# Shaping a nanobody against Mycoplasma Veg

The target is the Veg protein of an unclassified Mycoplasma, or possibly one domain of it. The binder is a 122-residue nanobody, numbered sequentially rather than by an antibody scheme.

Target sequence: MNITKIKNMLEENASKNVRFKFNGNRNQTEEFNGKIINTYKYLFVVKPNDTGIKRSFTYTDILIGNLEIHFED

Starting nanobody: QVQLQESGGGLVQAGGSLRLSCAVSGSFSIIFEVDWYRQAPGKQRELVASLPDDGGTDYADSVKGRFTITRDNAKNTVYLQMNSLKPEDTAVYYCHAFGIPSLRNLEAVDYWGQGTQVTVSS

In silico complex, binder last:
């Protein structure tokens, strides 16, 4: 998987309600449901359902497993 | 370092208008989106208006038709025009931006301003 394929996957799933699992805080895990709102050149923006406060991540965060996205119905 | 500086807050009568500014300054950063949030005392911070890089604006239902977000790229400034203000609009207003610090550092960073107080009297 490379950065371009990750960006394309996120663009194809934009605005779907999905589950995020973030592992980037020294083995502290954070999970939330939300939507991918925008996919920019270097970063993308998500909106958690519970807080409504947008967050950004890089495509590298997915590549290295710091952020997992689960596309569930 | 990138700084977001809000200005334009103040005291205004209900039905009045204010225009908030969010000036982006500092070190090299590429900014992809600037949003406005607000927080009333004892309440959660809430999204008010969004201005993505593609120009598709979005607004909270409570402000639709009354608030307008715009950008002046030459001045590196985002504006929130607030019309028909209500006492319920009383809050500290924050601008928030997403970007990267530089082309040498491709890590996602979000930036917050210090906030500007808006008080709407009845």

The site spans strands and loops of Veg. Its Tyr40, Tyr42 and Leu43 offer aromatic and greasy surface, while Val45 and the stretch from Ile53 to Phe57 include the positively charged Lys54.

All structures and binding effects here are predicted from computer models, not measured. Each mutant is built on and compared with the best design so far, called the reference.

## CDR3 and the approach to Veg's Lys54

The combined G99E, I100P and V109N mutation severely compromises predicted affinity for Veg. In the reference, the binder's Ile100 rests against Veg's Tyr42 and Leu43, while Gly99 and Val109 only graze the target. The mutant has no reliable modelled pose. Replacing a flexible glycine and adding a rigid proline next door may distort CDR3.

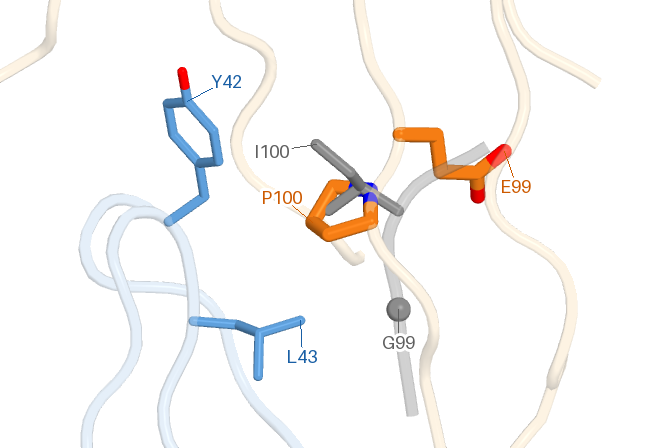
I100P and G99E near Veg's Tyr42 and Leu43, with old side chains in gray, new ones in orange and target residues in blue. Each close-up shows one of several predicted models, with close polar atoms joined by dashes; only those that persist from model to model count as bonds in the text.

H96Y with F98Y yields a much looser predicted binder. The binder's His96 sits at the edge of Veg's Lys54, and Phe98 lies across Val45 and Lys54 through Ser56. The model cannot place this mutant with confidence, perhaps because a larger ring and new hydroxyls crowd that space.

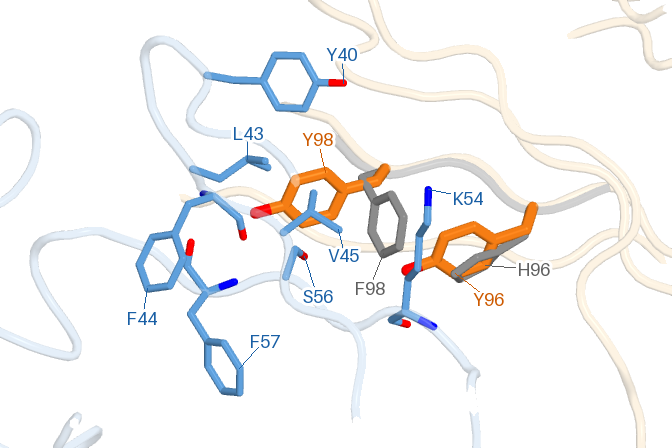
F98Y and H96Y, with the mutant laid onto the reference's pose, near Veg's Leu43, Val45, Lys54 and Ser56.

With S50M and P52T in CDR2, the predicted interaction suffers badly. The binder's Ser50 hydrogen-bonds to Veg's Lys54, and Pro52 leans on Tyr40. Again no dependable pose emerges. Methionine cannot offer serine's hydroxyl, and threonine lacks proline's rigidity, so either could be responsible.

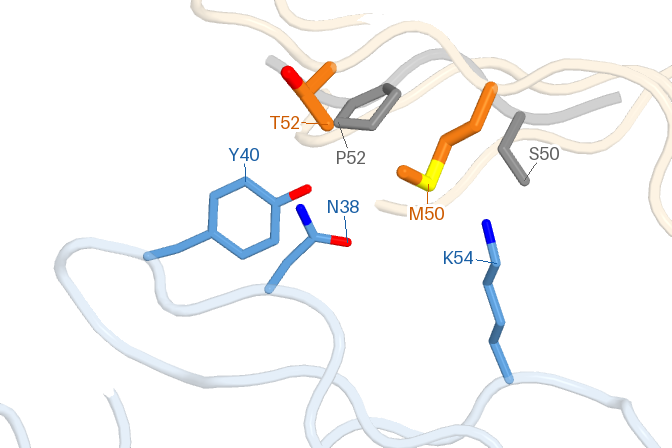
P52T and S50M beside Veg's Asn38, Tyr40 and Lys54.

## Around Veg's Tyr40 and Tyr42

The binder with F32A, P101E and L106I is a stronger predicted hit than the reference, and takes its place. In CDR1, Ala32 still touches Veg's Tyr40 and Leu43 but gives up the phenylalanine's contact with Tyr42. In CDR3, Ile106 meets Tyr42 as leucine did, and position 101 has no lasting contact before or after.

The binder's Phe98 also lets go of Veg's Arg55, and Ala108 of Leu43. These losses don't explain a gain, though a smaller residue 32 might relieve crowding.

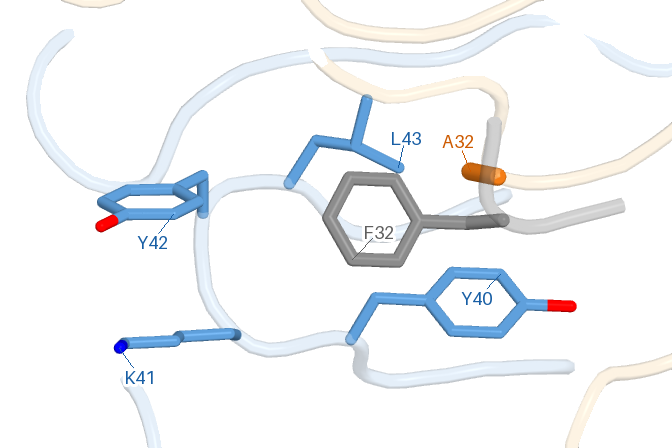
F32A next to Veg's Tyr40, Tyr42 and Leu43.

The A32I, E33Y and G99Y mutation sharply reduces predicted affinity. The binder's Glu33 in CDR1 hydrogen-bonds to Veg's Tyr40 and forms a salt bridge with Lys54, which needs a charge that tyrosine lacks. The other swaps add bulk at positions beside Veg's Leu43. With no trustworthy pose, lost charge and crowding are both plausible causes.

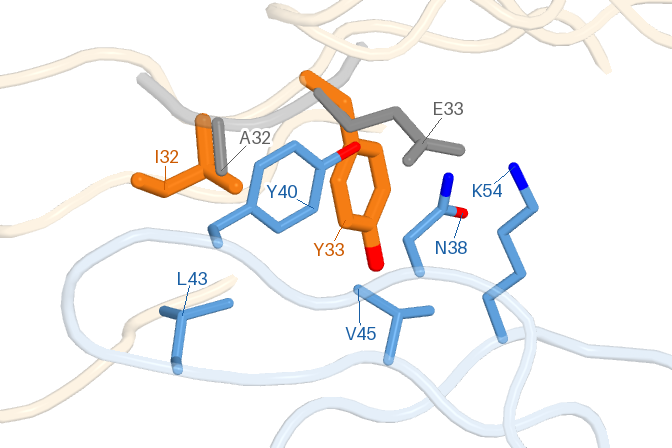
E33Y and A32I near Veg's Tyr40, Leu43 and Lys54.

I30F with I100M yields a looser predicted binder. In CDR1, Phe30 keeps isoleucine's contact with Veg's Tyr42 and adds Tyr40. Met100 also keeps Tyr42, but loses Leu43. A flexible methionine may fill that hydrophobic corner less well than branched isoleucine.

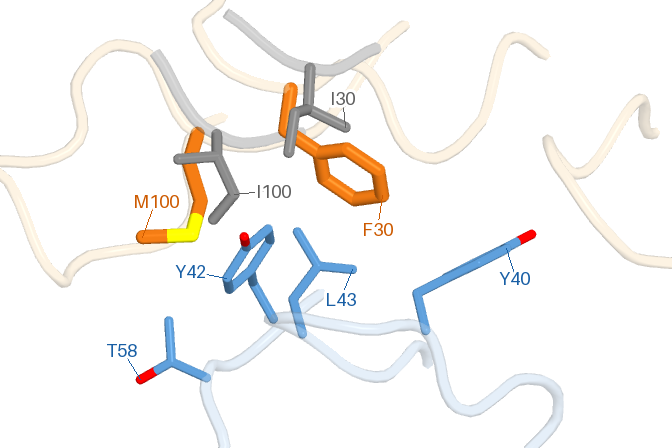
I100M and I30F by Veg's Tyr40, Tyr42 and Leu43.

## From Veg's Lys54 to Thr58

With F98L and A108Y, the predicted interaction is essentially unaffected, and the reference stays. The binder's Leu98 keeps Veg's Val45 and Lys54, trading Ser56 for Arg55. In CDR3, Tyr108 gives up alanine's contact with Ser56, keeps Phe57, and hydrogen-bonds to Thr58 and Asp61. Meanwhile the binder's Ile106 leaves Veg's Tyr42, so gains and losses may cancel.

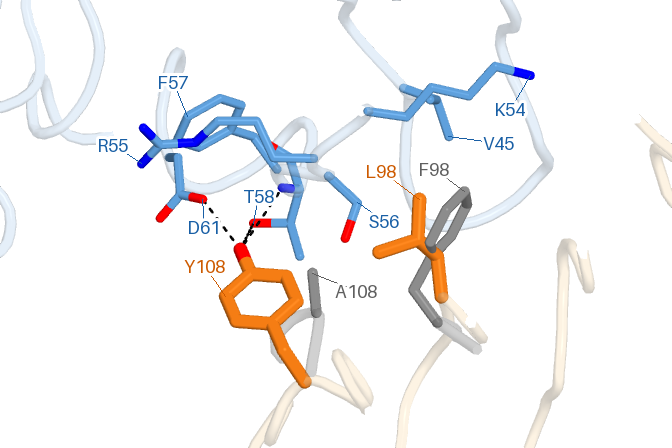
A108Y and F98L along Veg's Val45, Lys54 to Thr58, and Asp61.

The binder with E33L and H96Y is a far weaker predicted hit, and its pose is uncertain. Leu33 can make neither glutamate's hydrogen bond to Veg's Tyr40 nor its salt bridge to Lys54. Tyr96 has also appeared in an earlier heavy loss, so the missing acid cannot take all the blame.

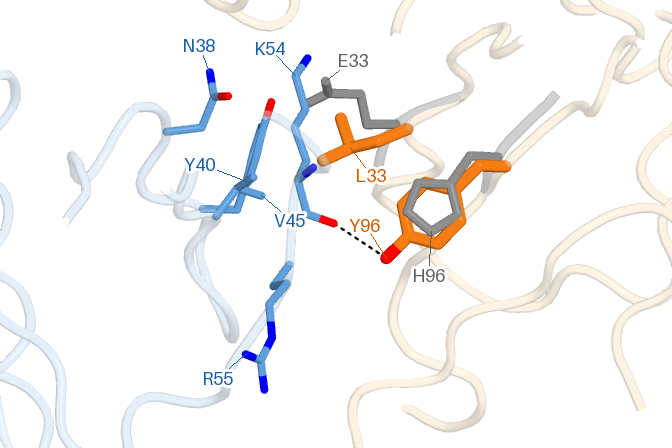
E33L and H96Y near Veg's Tyr40, Val45 and Lys54.

The A32Y, S50E and A108W mutation compromises predicted affinity. The binder's Tyr32 touches Veg's Tyr40 and Leu43 just as alanine does, and Glu50 turns a hydrogen bond with Lys54 into a salt bridge. Trp108 trades Ser56 and Phe57 for Thr58.

Elsewhere, the binder's Phe98 regains Veg's Arg55, while Asp53 loses a backbone hydrogen bond to Tyr40. The large rings may shift the fit, and another acid may add little to a lysine already paired with the binder's Glu33 and Asp35.

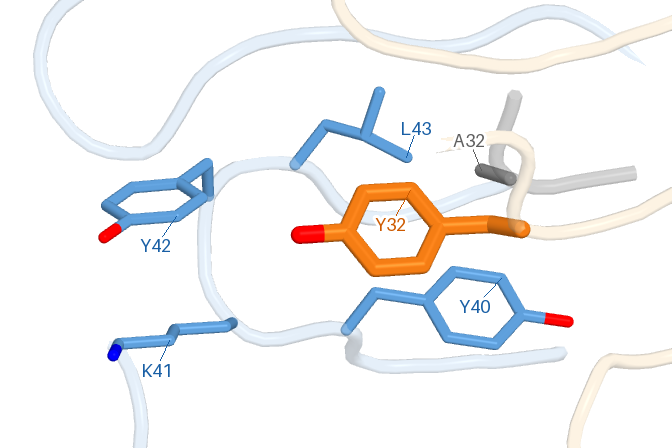
A32Y against Veg's Tyr40, Tyr42 and Leu43.

## CDR2 and Veg's Tyr40

E33D with D53Q yields a predicted binder equivalent to the reference, and neither swap is kept. Though shorter, the binder's Asp33 preserves the bonds to Veg's Tyr40 and Lys54, and now nestles against Tyr40 too. Gln53 keeps its predecessor's packing and backbone hydrogen bond with Tyr40, and the binder's Asp35 lies closer against Lys54. Preserving the polar network probably explains the tie.

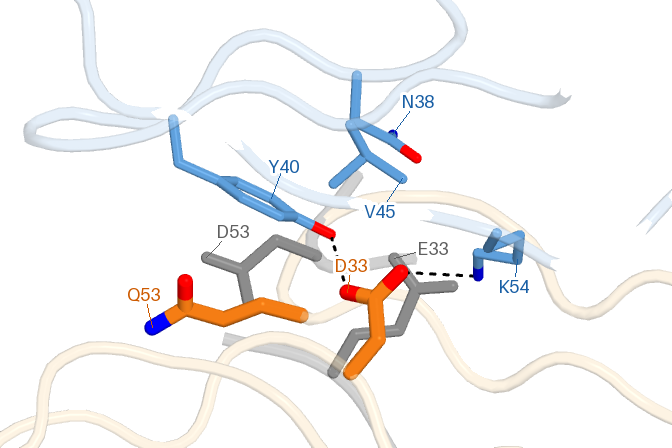
E33D and D53Q around Veg's Asn38, Tyr40 and Lys54.

With D54W and F98L, the predicted interaction benefits, and this mutant becomes the reference. The binder's Asp54 only brushes Veg's Asn38, whereas Trp54 lays its broad ring against Tyr40. Leu98 retains Val45 and Ser56 but releases Lys54, and the binder's Glu33 gains a hydrogen bond to Asn38. The new aromatic contact is an appealing explanation, although neither swap is tested alone.

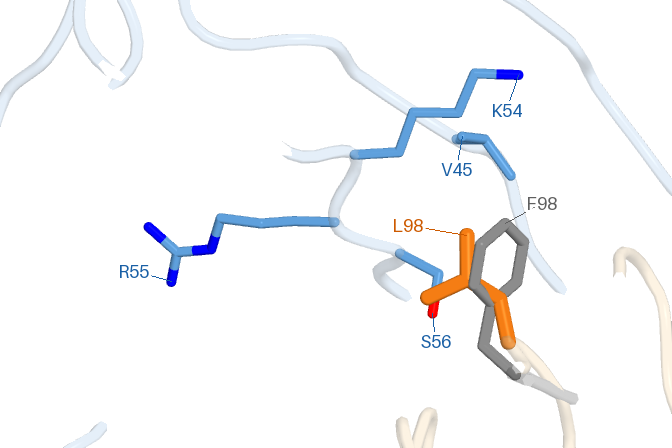
F98L beside Veg's Val45, Lys54, Arg55 and Ser56.

The binder with D53W and I106P is a weaker predicted hit. Asp53 sits against Veg's Tyr40, yet the larger Trp53 hardly reaches it. Pro106 abandons isoleucine's contact with Tyr42 and merely skims Thr58. Both tyrosines lose a partner, which likely accounts for the drop.

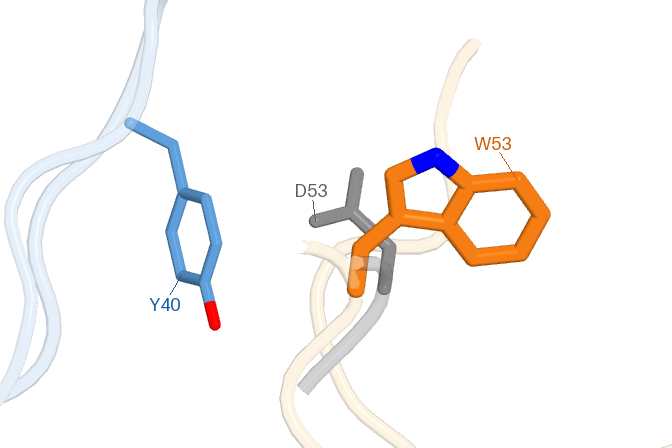
D53W near Veg's Tyr40.

The D53L and L98Y mutation greatly compromises predicted affinity. The binder's Leu53 still meets Veg's Tyr40, and Tyr98 adds Lys54 to leucine's contacts with Val45 and Ser56. The contacts don't explain such a fall. Tyr98 now features in two large losses, hinting that its hydroxyl fits poorly by this partly greasy patch.

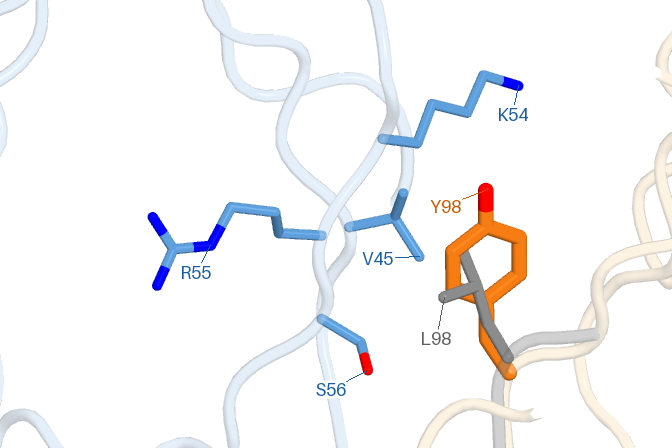
L98Y beside Veg's Val45, Lys54 and Ser56.

## CDR1 and CDR3 at Veg's Tyr42 and Leu43

A32S with L103E yields a tighter predicted binder, which becomes the reference. The binder's Ser32 stays on Veg's Tyr40 but releases Leu43, and Pro52 settles against Tyr40. In CDR3, Glu103 keeps leucine's packing with Tyr42 and adds a hydrogen bond. Glutamate plausibly suits a tyrosine, since its carbon chain can lie on the ring while its tip accepts a bond from the hydroxyl.

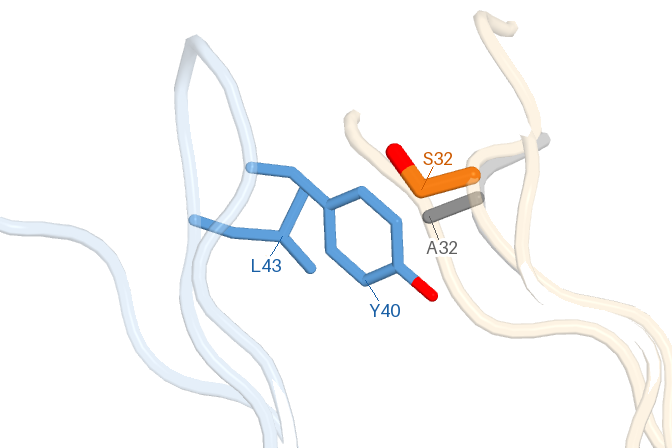
A32S next to Veg's Tyr40 and Leu43.

With S32I and I100V, the predicted interaction suffers. The binder's Ile32 adds a contact with Veg's Leu43, while the shorter Val100 keeps Leu43 but loses Tyr42. The binder's Glu103 also parts from Tyr42 entirely, and Pro52 from Tyr40. Small size changes seem to unsettle the neighbors.

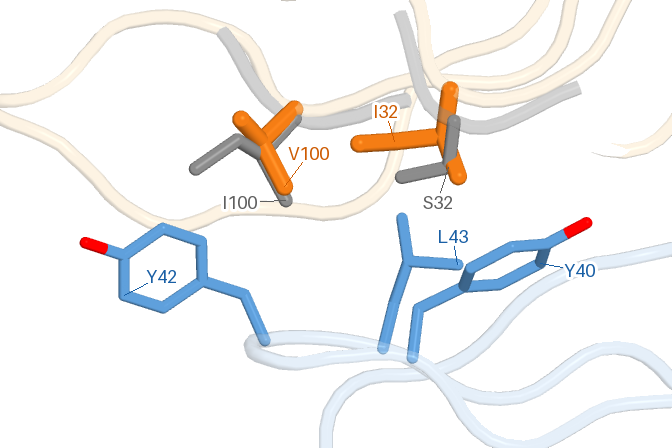
S32I and I100V among Veg's Tyr40, Tyr42 and Leu43.

The binder with S32R, D53N and I100F is a far weaker predicted hit. Arg32 still touches Veg's Tyr40, and Phe100 still touches Tyr42 and Leu43, but Asn53 drifts to the fringe of Tyr40. Once more, the binder's Pro52 and Glu103 lose their tyrosine partners. Bulk at 32 and 100 may push the surfaces out of register.

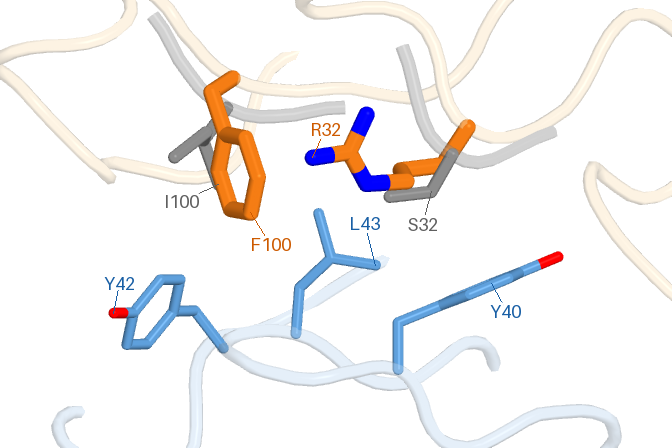
I100F and S32R among Veg's Tyr40, Tyr42 and Leu43.

## The whole interface

The best design carries F32S, D54W, F98L, P101E, L103E and L106I. It is predicted to bind far better than the starting nanobody, with a confidently modelled interface.

Final nanobody: QVQLQESGGGLVQAGGSLRLSCAVSGSFSIISEVDWYRQAPGKQRELVASLPDWGGTDYADSVKGRFTITRDNAKNTVYLQMNSLKPEDTAVYYCHALGIESERNIEAVDYWGQGTQVTVSS

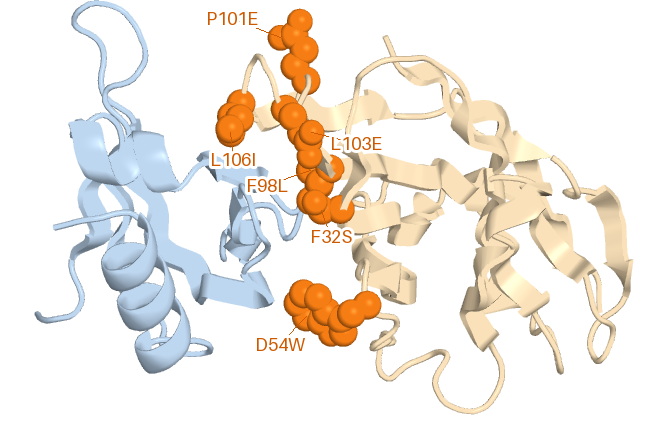
The final complex, with Veg in pale blue, the nanobody in pale orange and side chains that differ from the start as orange spheres.

## What Veg wants from a binder

Because the swaps come in groups, these preferences are inferences. At Veg's Lys54, the predictions favor a polar cradle: glutamate or aspartate at binder position 33, alongside Asp35 and Ser50. Around Veg's Tyr40, they favor a small residue at 32, Pro52, aspartate or glutamine at 53, and tryptophan at 54.

At Veg's Tyr42 and Leu43, they favor the binder's Ile100 spanning both, with Ile106 and a hydrogen-bonding Glu103 on the tyrosine. Leucine at binder position 98 suits Veg's Val45, and Ala108 is enough for Ser56 and Phe57. The binder's unchanged framework residues Tyr37 and Trp112 cover Veg's Ile53.

The predictions argue against removing the acid at binder position 33, adding bulk at 32, placing tyrosine at 96 or 98, and replacing Gly99 or Ile100. They favor a close fit around Veg's two tyrosines and Lys54 over simply adding larger side chains.